Student: A single tyrosine sits among the charged and aliphatic side chains of this mostly helical site, on a DUF2508 domain-containing protein from Bacillales. What does a nanobody need to fit there?

Target: MGKKQKIRKKEEERLYQLISRQKEKCQRQEELLAKSIDPSDEVLTQMKMEEAKYRFLLREARRLKKQI

Starting nanobody: QLQLVESGGGLVQAGGSLRLSCTASGRALYMGWFRQGPGKEREFVASISYFEGNTYYADSVKGRFTISRDNAKNTLYLQMNSLKSEDTAVYYCAKIGFDALDRVYIPAGDADVWGKGTRVTVSS

This is the structural model for those sequences.
């Protein structure tokens, strides 16, 4: 319980840091999308990649704690 | 400001089908349908993401309703099949907050913008 639990807590801390950083990126992109009339394909592709990263991180966090 | 306008509601017999549409004045990442039956609180029906098209459904509508979107037209759809009397409600199109991405249940408080609603009545 001790050593594995400490390693899991460090990994969870890293996960929350990554989620926070990725959320900020996605929030900025959502604001740009809402204001954009005709975003380029390159912009949309980048937004898709950042959303997919955020989605993955949220699913990992929800799997570990049931909430995020 | 984002504006959402629903259409396609009406009177339909139990077992019938109906297709709702929602036209948005701009782009939104996460959209969904909610409904409010007589004397009830507004409840989640279905959601869909902008990219990947990931969808989630309330248990009460799984297998009967299909959410879809056409991003080029800024339009959201709800295909409702095998309708039951308990599906009678005002259906609302909504923009869902980004933090609710891929959640299986989305409370009404997580919606940022609402349409006016379209009434669906299912008769027996």
């Amino acid at each position: 319980m001790g050593k594995k639990q400490k390693i899991r807590k460090k990994e969870e801390e890293r996960l929350y840091q990554l989620i926070s950083r990725q959320k900020e990126k996605c929030q900025r992109q959502e604001e740009l999308l809402a204001k954009s009339i005709d975003p380029s394909d390159e912009v949309l592709t980048q937004m898709k990649m950042e959303e997919a990263k955020y989605r993955f991180l949220l699913r990992e966090a929800r799997r570990l704690k049931k909430q995020i | 400001q984002l504006q959402l306008v629903e259409s396609g509601g009406g009177l339909v017999q139990a077992g019938g089908s109906l297709r709702l549409s929602c036209t948005a004045s701009g782009r939104a990442l996460y959209m969904g349908w909610f409904r409010q039956g007589p004397g009830k609180e507004r409840e989640f029906v279905a959601s869909i993401s902008y990219f990947e098209g990931n969808t989630y459904y309330a248990d009460s509508v799984k297998g009967r309703f299909t959410i879809s979107r056409d991003n080029a037209k800024n339009t959201l759809y709800l295909q409702m099949n095998s309708l039951k009397s308990e599906d009678t409600a005002v259906y609302y199109c909504a923009k869902i907050g980004f933090d609710a991405l891929d959640r299986v249940y989305i409370p009404a408080g997580d919606a940022d913008v609402w349409g006016k609603g379209t009434r669906v009545t299912v008769s027996s």

Tutor: Let's take the variants in turn. All structures and outcomes here are computed, not measured. Numbering runs sequentially along each chain, without an antibody scheme. Mutations are always in the binder, and the residues they touch are the target's.

Student: What comes of leucine in place of Phe98, which touches Cys26 and Tyr54, with phenylalanine in place of Leu101, which touches Arg55?

Tutor: The variant ranks far higher and becomes the working design. Leu98 keeps both contacts and adds Gln27. Phe101 spreads across Glu51, Tyr54 and Arg55, and its backbone hydrogen-bonds to Arg62. The ring probably covers this patch better, though neither mutation is tested alone.

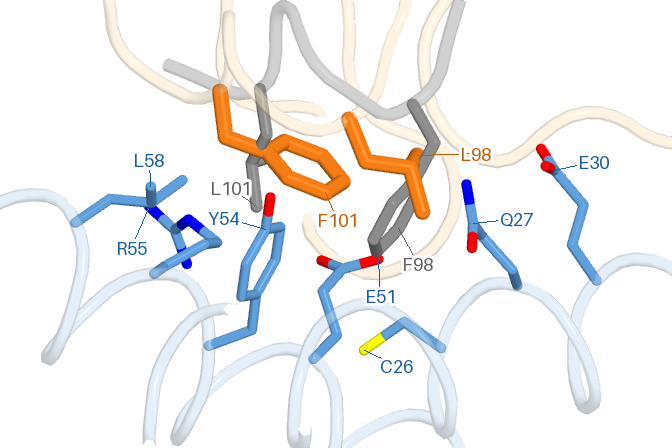
Leu98 and Phe101 near target Cys26, Tyr54 and Arg55, with old side chains gray, new ones orange and target residues blue. Dashes in these pictures mark polar contacts in a single prediction; the text follows the consensus of the predictions, so the two can differ.

Student: Next come serine in place of Arg27, tyrosine in place of Ser49, and glycine in place of both Asn54 and Leu98.

Tutor: Arg27 hydrogen-bonds to the target backbone at Leu33, Ser36 and Ile37, Ser49 grazes Glu51, Asn54 bonds to Arg55, and Leu98 lies against Cys26. The variant ranks far lower, with no reliable placement. The glycines may remove packing and loosen the loops.

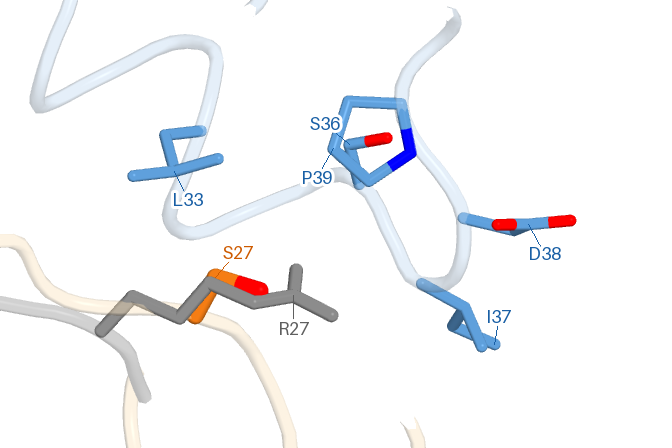
Serine in place of Arg27, beside target Leu33, Ser36 and Ile37.

Student: How about lysine in place of Leu29, asparagine in place of Lys95, tyrosine in place of Leu98 and serine in place of Phe101?

Tutor: Leu29 rests on Glu30, Lys95 forms a salt bridge with it, and the other two meet Tyr54. The calculation strongly disfavors this set and settles on no pose. Losing a charge pair along with nonpolar surface is a plausible cause.

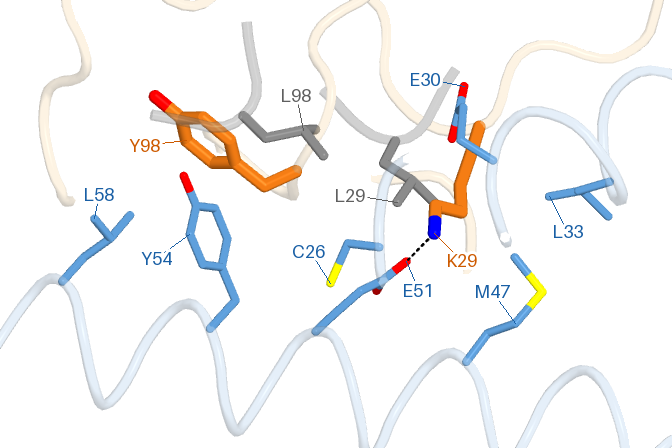
Lys29 and Tyr98 with target Cys26, Glu30 and Tyr54.

Student: And threonine in place of Ser49, which only grazes Glu51?

Tutor: It ranks higher and joins the working design. Thr49 merely brushes Glu51 and Arg55, but binder Phe101 now reaches Leu58 and binder Asn54 leans on Arg55, while Leu98 leaves target Tyr54. The added methyl may help indirectly, by positioning its neighbors.

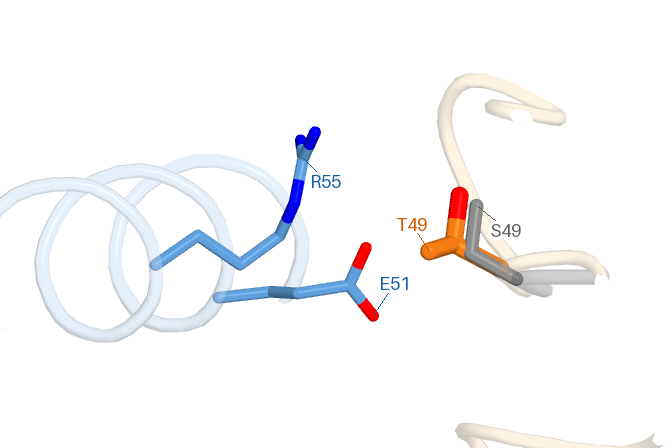
Threonine in place of Ser49, near target Glu51 and Arg55.

Student: What about leucine in place of Tyr50, which rests on Leu33?

Tutor: The rank is about the same, so Tyr50 stays. Leu50 only skims Leu33 and Glu51, while binder Arg27 gains backbone hydrogen bonds to Leu33 and Ala34. The ring seems dispensable.

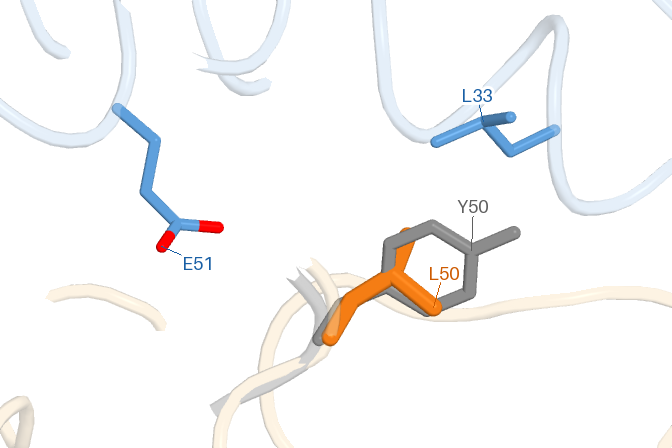
Leucine in place of Tyr50, near target Leu33 and Glu51.

Student: Now take tyrosine in place of Arg27, lysine in place of Leu29, aspartate in place of Glu52 and leucine in place of Phe101.

Tutor: Arg27 and Leu29 touch Leu33, Glu52 pairs with Arg55, and Phe101 covers the Tyr54 patch. This ranks far lower. Asp52 keeps its salt bridge and Lys29 gains one with Glu51, but Tyr27 loses the bonds to Ser36 and Ile37, and Leu101 misses Glu51 and Leu58. The new charge pair apparently cannot repay those losses.

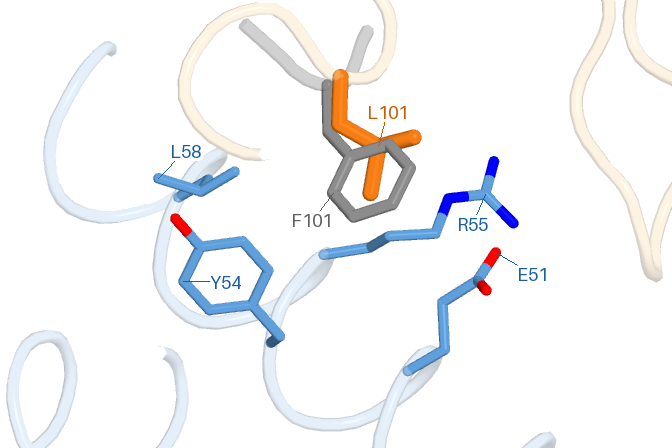
Leucine in place of Phe101, with target Glu51, Tyr54, Arg55 and Leu58.

Student: What of phenylalanine in place of Leu29, aspartate in place of Glu52, and serine in place of both Thr49 and Pro107?

Tutor: Leu29 touches Glu30 and Leu33, Glu52 and Thr49 sit by Arg55, and Pro107 has no lasting contact. The variant is disfavored. Phe29 adds Cys26 and Gln29, yet binder Phe101 loses Leu58 and binder Asn54 stops leaning on Arg55. Those two contacts arrived with Thr49, so its reversal may contribute.

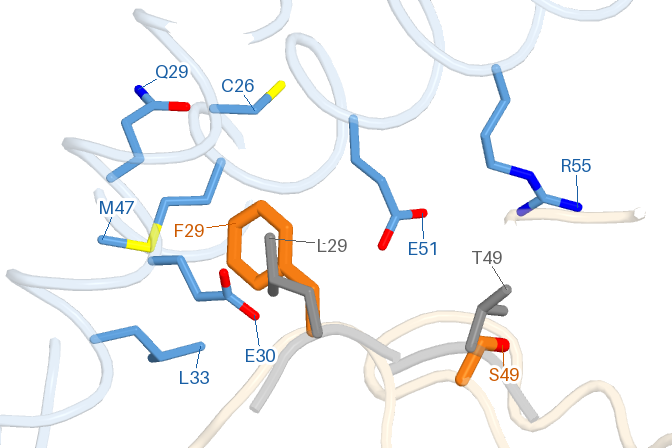
Phe29 and Ser49 with target Glu30, Leu33 and Arg55.

Student: Consider tyrosine in place of both Phe51 and Ala100, with glutamate in place of both Tyr56 and Asp99.

Tutor: Phe51 nestles among Leu33, Leu44, Met47, Lys48 and Glu51. Asp99 engages Lys23, Tyr54 and Arg62, and the others are peripheral. The rank falls steeply, and no dependable pose emerges. Perhaps an extra hydroxyl at 51 or a longer acid at 99 fits poorly.

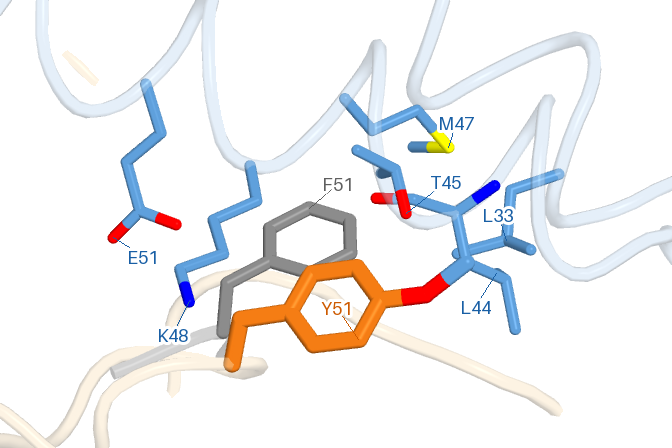
Tyrosine in place of Phe51, among target Leu44, Met47 and Lys48.

Student: And arginine in place of Val104, which has no lasting target contact?

Tutor: The rank hardly moves, and valine stays. Arginine finds no steady partner either, which likely explains it.

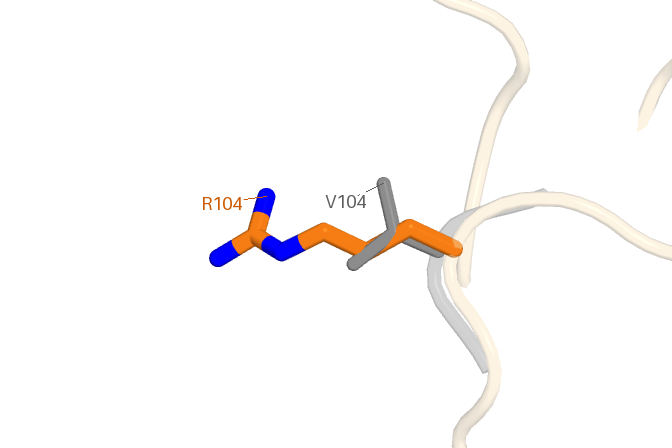
Arginine in place of Val104, with no target residue close enough to draw.

Student: What happens with phenylalanine in place of both Leu29 and Leu98, leucine in place of Phe101 and lysine in place of Arg103?

Tutor: Leu29 touches Glu30 and Leu33, Leu98 touches Cys26 and Gln27, Phe101 covers the Tyr54 patch, and Arg103 lies against Arg62. The variant ranks lower. Phe29 and Phe98 touch more residues, Lys103 eases away from Arg62, and Leu101 loses Glu51. Undoing the earlier mutations at 98 and 101 is the likely cost.

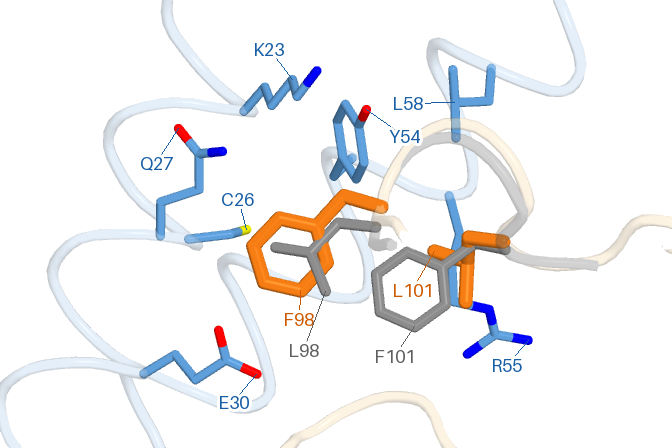
Phe98 and Leu101 with target Cys26, Tyr54 and Leu58.

Student: Then isoleucine in place of both Tyr50 and Leu98, lysine in place of Phe51 and methionine in place of Asn54?

Tutor: Tyr50 meets Leu33, Leu98 meets Cys26, Phe51 meets Leu44 and Met47, and Asn54 bonds to Arg55. This is strongly disfavored, with no trustworthy complex. A charge at 51 probably suits those greasy neighbors badly, although the other mutations may share the blame.

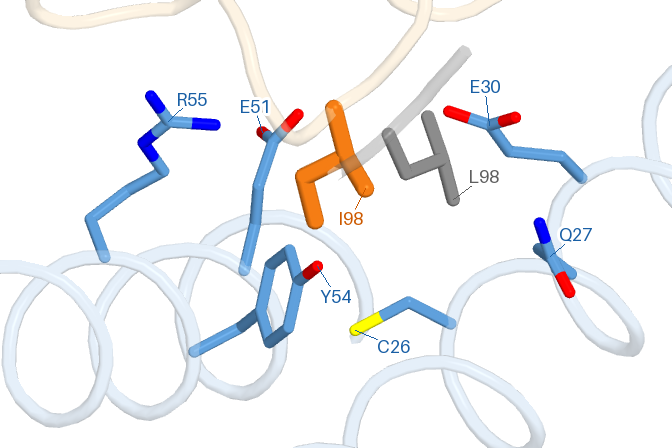
Isoleucine in place of Leu98, near target Cys26, Gln27 and Tyr54.

Student: How does threonine in place of Tyr30 fare? That tyrosine just brushes target Glu30.

Tutor: It ranks lower. Thr30 holds no contact, binder Leu29 loses Leu33, and binder Leu98 gains Lys23 and Tyr54. These mixed shifts don't clearly explain the drop.

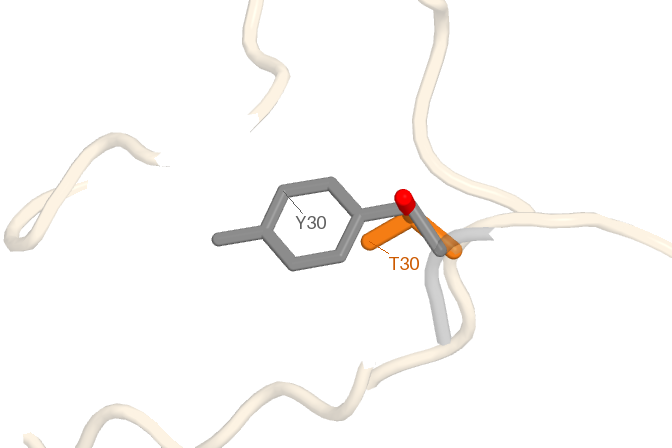
Threonine in place of Tyr30, with no target residue near enough to show.

Student: What about serine in place of Arg27, lysine in place of Phe51, histidine in place of Lys95 and leucine in place of Asp99?

Tutor: Arg27 and Phe51 both touch Leu33, while Lys95 and Asp99 pair with Glu30 and Lys23. The variant ranks far lower and cannot be placed with confidence. Removing both salt bridges and the ring at 51 presumably leaves too little to orient it.

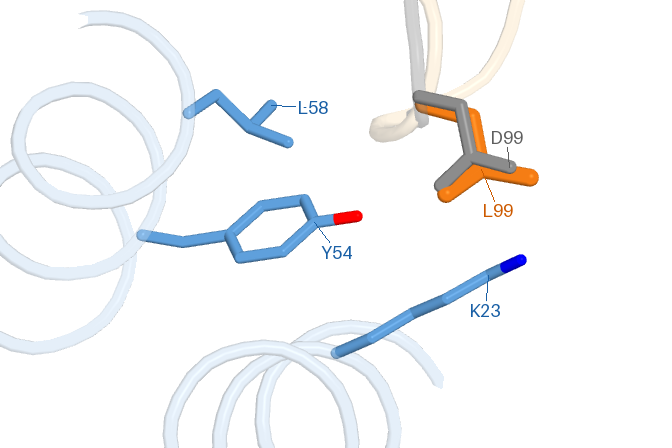
Leucine in place of Asp99, overlaid on the earlier pose near target Lys23, Tyr54 and Leu58.

Student: Now take glutamine in place of Tyr30, leucine in place of Tyr50, aspartate in place of Asn54 and alanine in place of Arg103.

Tutor: Tyr30 brushes Glu30, Tyr50 rests on Leu33, Asn54 bonds to Arg55, and Arg103 sits beside the like-charged Arg62. The calculation favors this variant, and it becomes the working design. Leu50 keeps Leu33, while Gln30, Asp54 and Ala103 only graze the target. Binder Ser25 and Arg27 gain backbone hydrogen bonds, though binder Glu52 loses its salt bridge. Less positive charge facing the target's arginines may help, but no single mutation can take the credit.

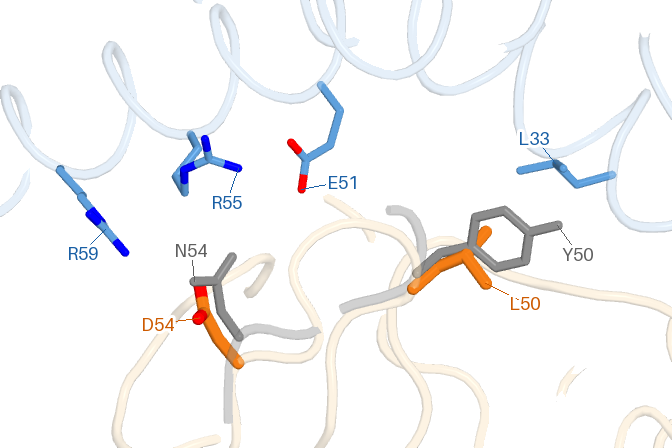
Leu50 and Asp54 with target Leu33, Arg55 and Arg59.

Student: And alanine in place of Lys95, the partner of Glu30, with aspartate in place of Phe101 on the Tyr54 patch?

Tutor: That ranks far lower, without a credible pose. One mutation removes a salt bridge and the other trades a broad ring for an acid that target Glu51 might repel. Either could be responsible.

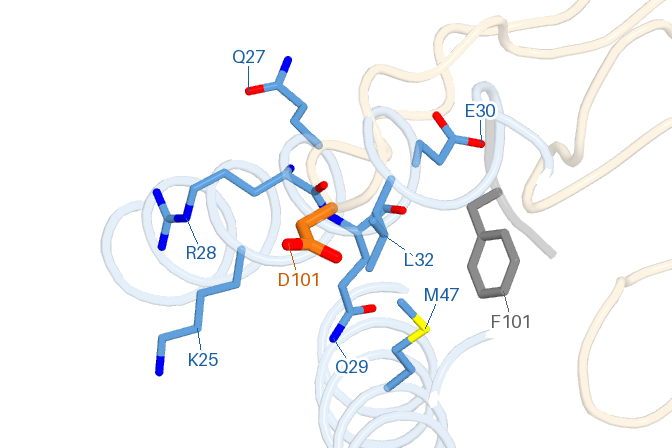
Aspartate in place of Phe101, overlaid on the earlier pose with target Gln27, Arg28 and Glu30.

Student: What of lysine in place of Arg27, which now bonds to Leu33, Ala34 and Ile37 and pairs with Asp38?

Tutor: It ranks about level, so arginine stays. Lys27 loses Ile37 and Asp38 but still lies on Leu33 and keeps the backbone-to-backbone bonds with Leu33 and Ala34. The contacts of arginine's tip therefore look optional.

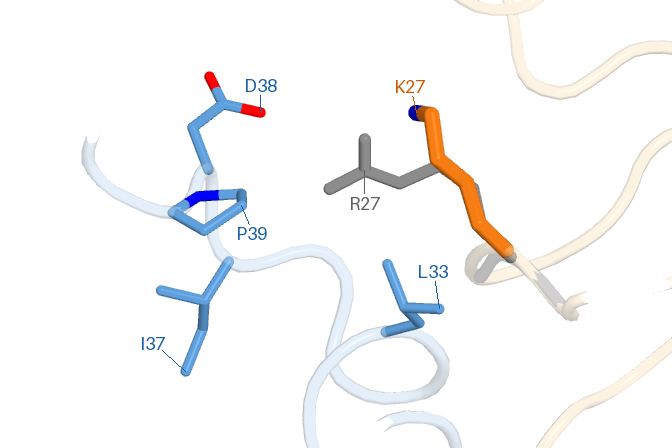
Lysine in place of Arg27, beside target Leu33, Ile37 and Asp38.

Student: How about methionine in place of Ala28 and histidine in place of Leu98?

Tutor: Ala28 skims Glu30, and Leu98 now sits among Lys23, Cys26, Gln27, Glu30 and Tyr54. The pair is strongly disfavored, and its placement is uncertain. A polar ring may suit that niche poorly, or methionine may crowd its own loop.

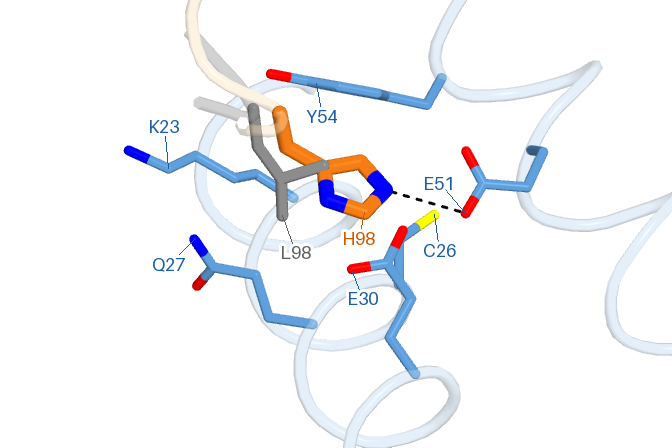
Histidine in place of Leu98, among target Lys23, Cys26 and Tyr54.

Student: Consider leucine in place of both Arg27 and Tyr56, tryptophan in place of Leu50 and isoleucine in place of Leu98.

Tutor: Arg27 and Leu50 touch Leu33, Tyr56 grazes Arg59, and Leu98 fills the niche by Cys26. The variant ranks lower. Leu27 retains only Leu33, Trp50 leaves it, and Ile98 loses Glu30 and the backbone bond to Tyr54. Binder Glu52 and Asp54 gain salt bridges, but poorer fit seems to outweigh them.

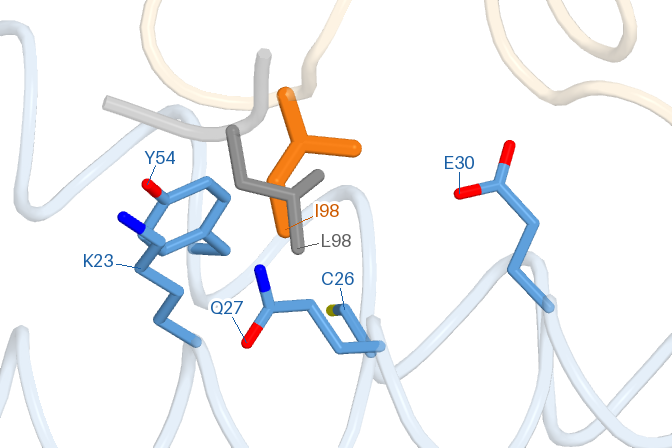
Isoleucine in place of Leu98, with target Cys26, Glu30 and Tyr54.

Student: What happens with glycine in place of Phe51, phenylalanine in place of both Tyr56 and Asp99, and leucine in place of Phe101?

Tutor: Phe51 lies against Leu44 and Met47, Tyr56 grazes Arg59, Asp99 pairs with Lys23, and Phe101 covers Tyr54. This ranks far lower and yields no convincing pose, probably because two interface rings and a salt bridge go at once.

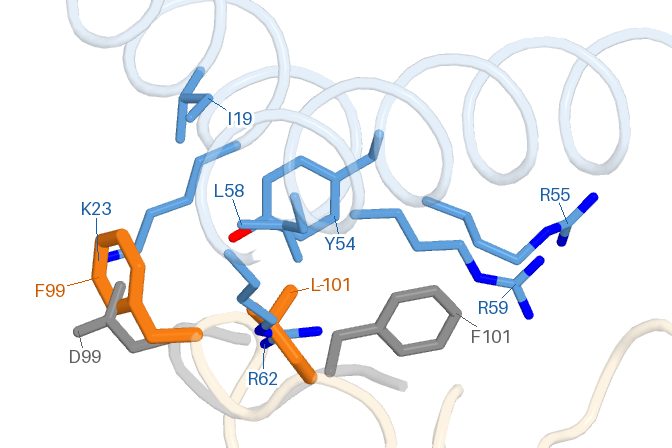
Leu101 and Phe99, overlaid on the earlier pose near target Lys23, Tyr54 and Arg62.

Student: Which design is best overall?

Tutor: The working design carrying Gln30, Thr49, Leu50, Asp54, Leu98, Phe101 and Ala103. It ranks far higher than the start, and its interface is predicted with confidence.

Final nanobody: QLQLVESGGGLVQAGGSLRLSCTASGRALQMGWFRQGPGKEREFVASITLFEGDTYYADSVKGRFTISRDNAKNTLYLQMNSLKSEDTAVYYCAKIGLDAFDAVYIPAGDADVWGKGTRVTVSS

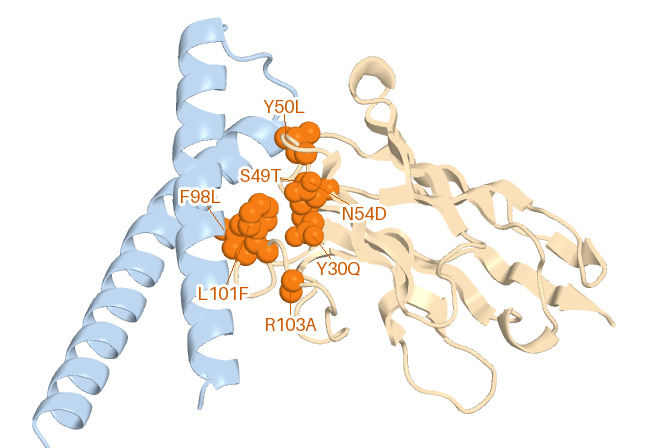
The whole final complex, with the target pale blue, the binder pale orange and side chains that differ from the start as orange spheres.

Student: So what does this target want from a binder?

Tutor: The predictions favor nonpolar packing bordered by matched charges. Binder Phe51 lies against target Leu44 and Met47, Phe101 covers Tyr54 and Leu58, Leu98 fits beside Cys26, and Leu29 and Leu50 meet Leu33. Around them, binder Lys95, Asp99 and Asp102 pair with target Glu30, Lys23 and Arg59, and the binder backbone at 25 and 27 supplies hydrogen bonds. Threonine is favored over serine at 49, while 27 accepts lysine, 50 either tyrosine or leucine, and 104 arginine.

The calculation disfavors variants that shrink the rings at 51 or 101, put polar groups at 51, 98 or 101, or remove the charges at 95 or 99. A positive charge beside target Arg62 may also be worth avoiding. These cautions come from combined mutations, so each position's share remains an inference.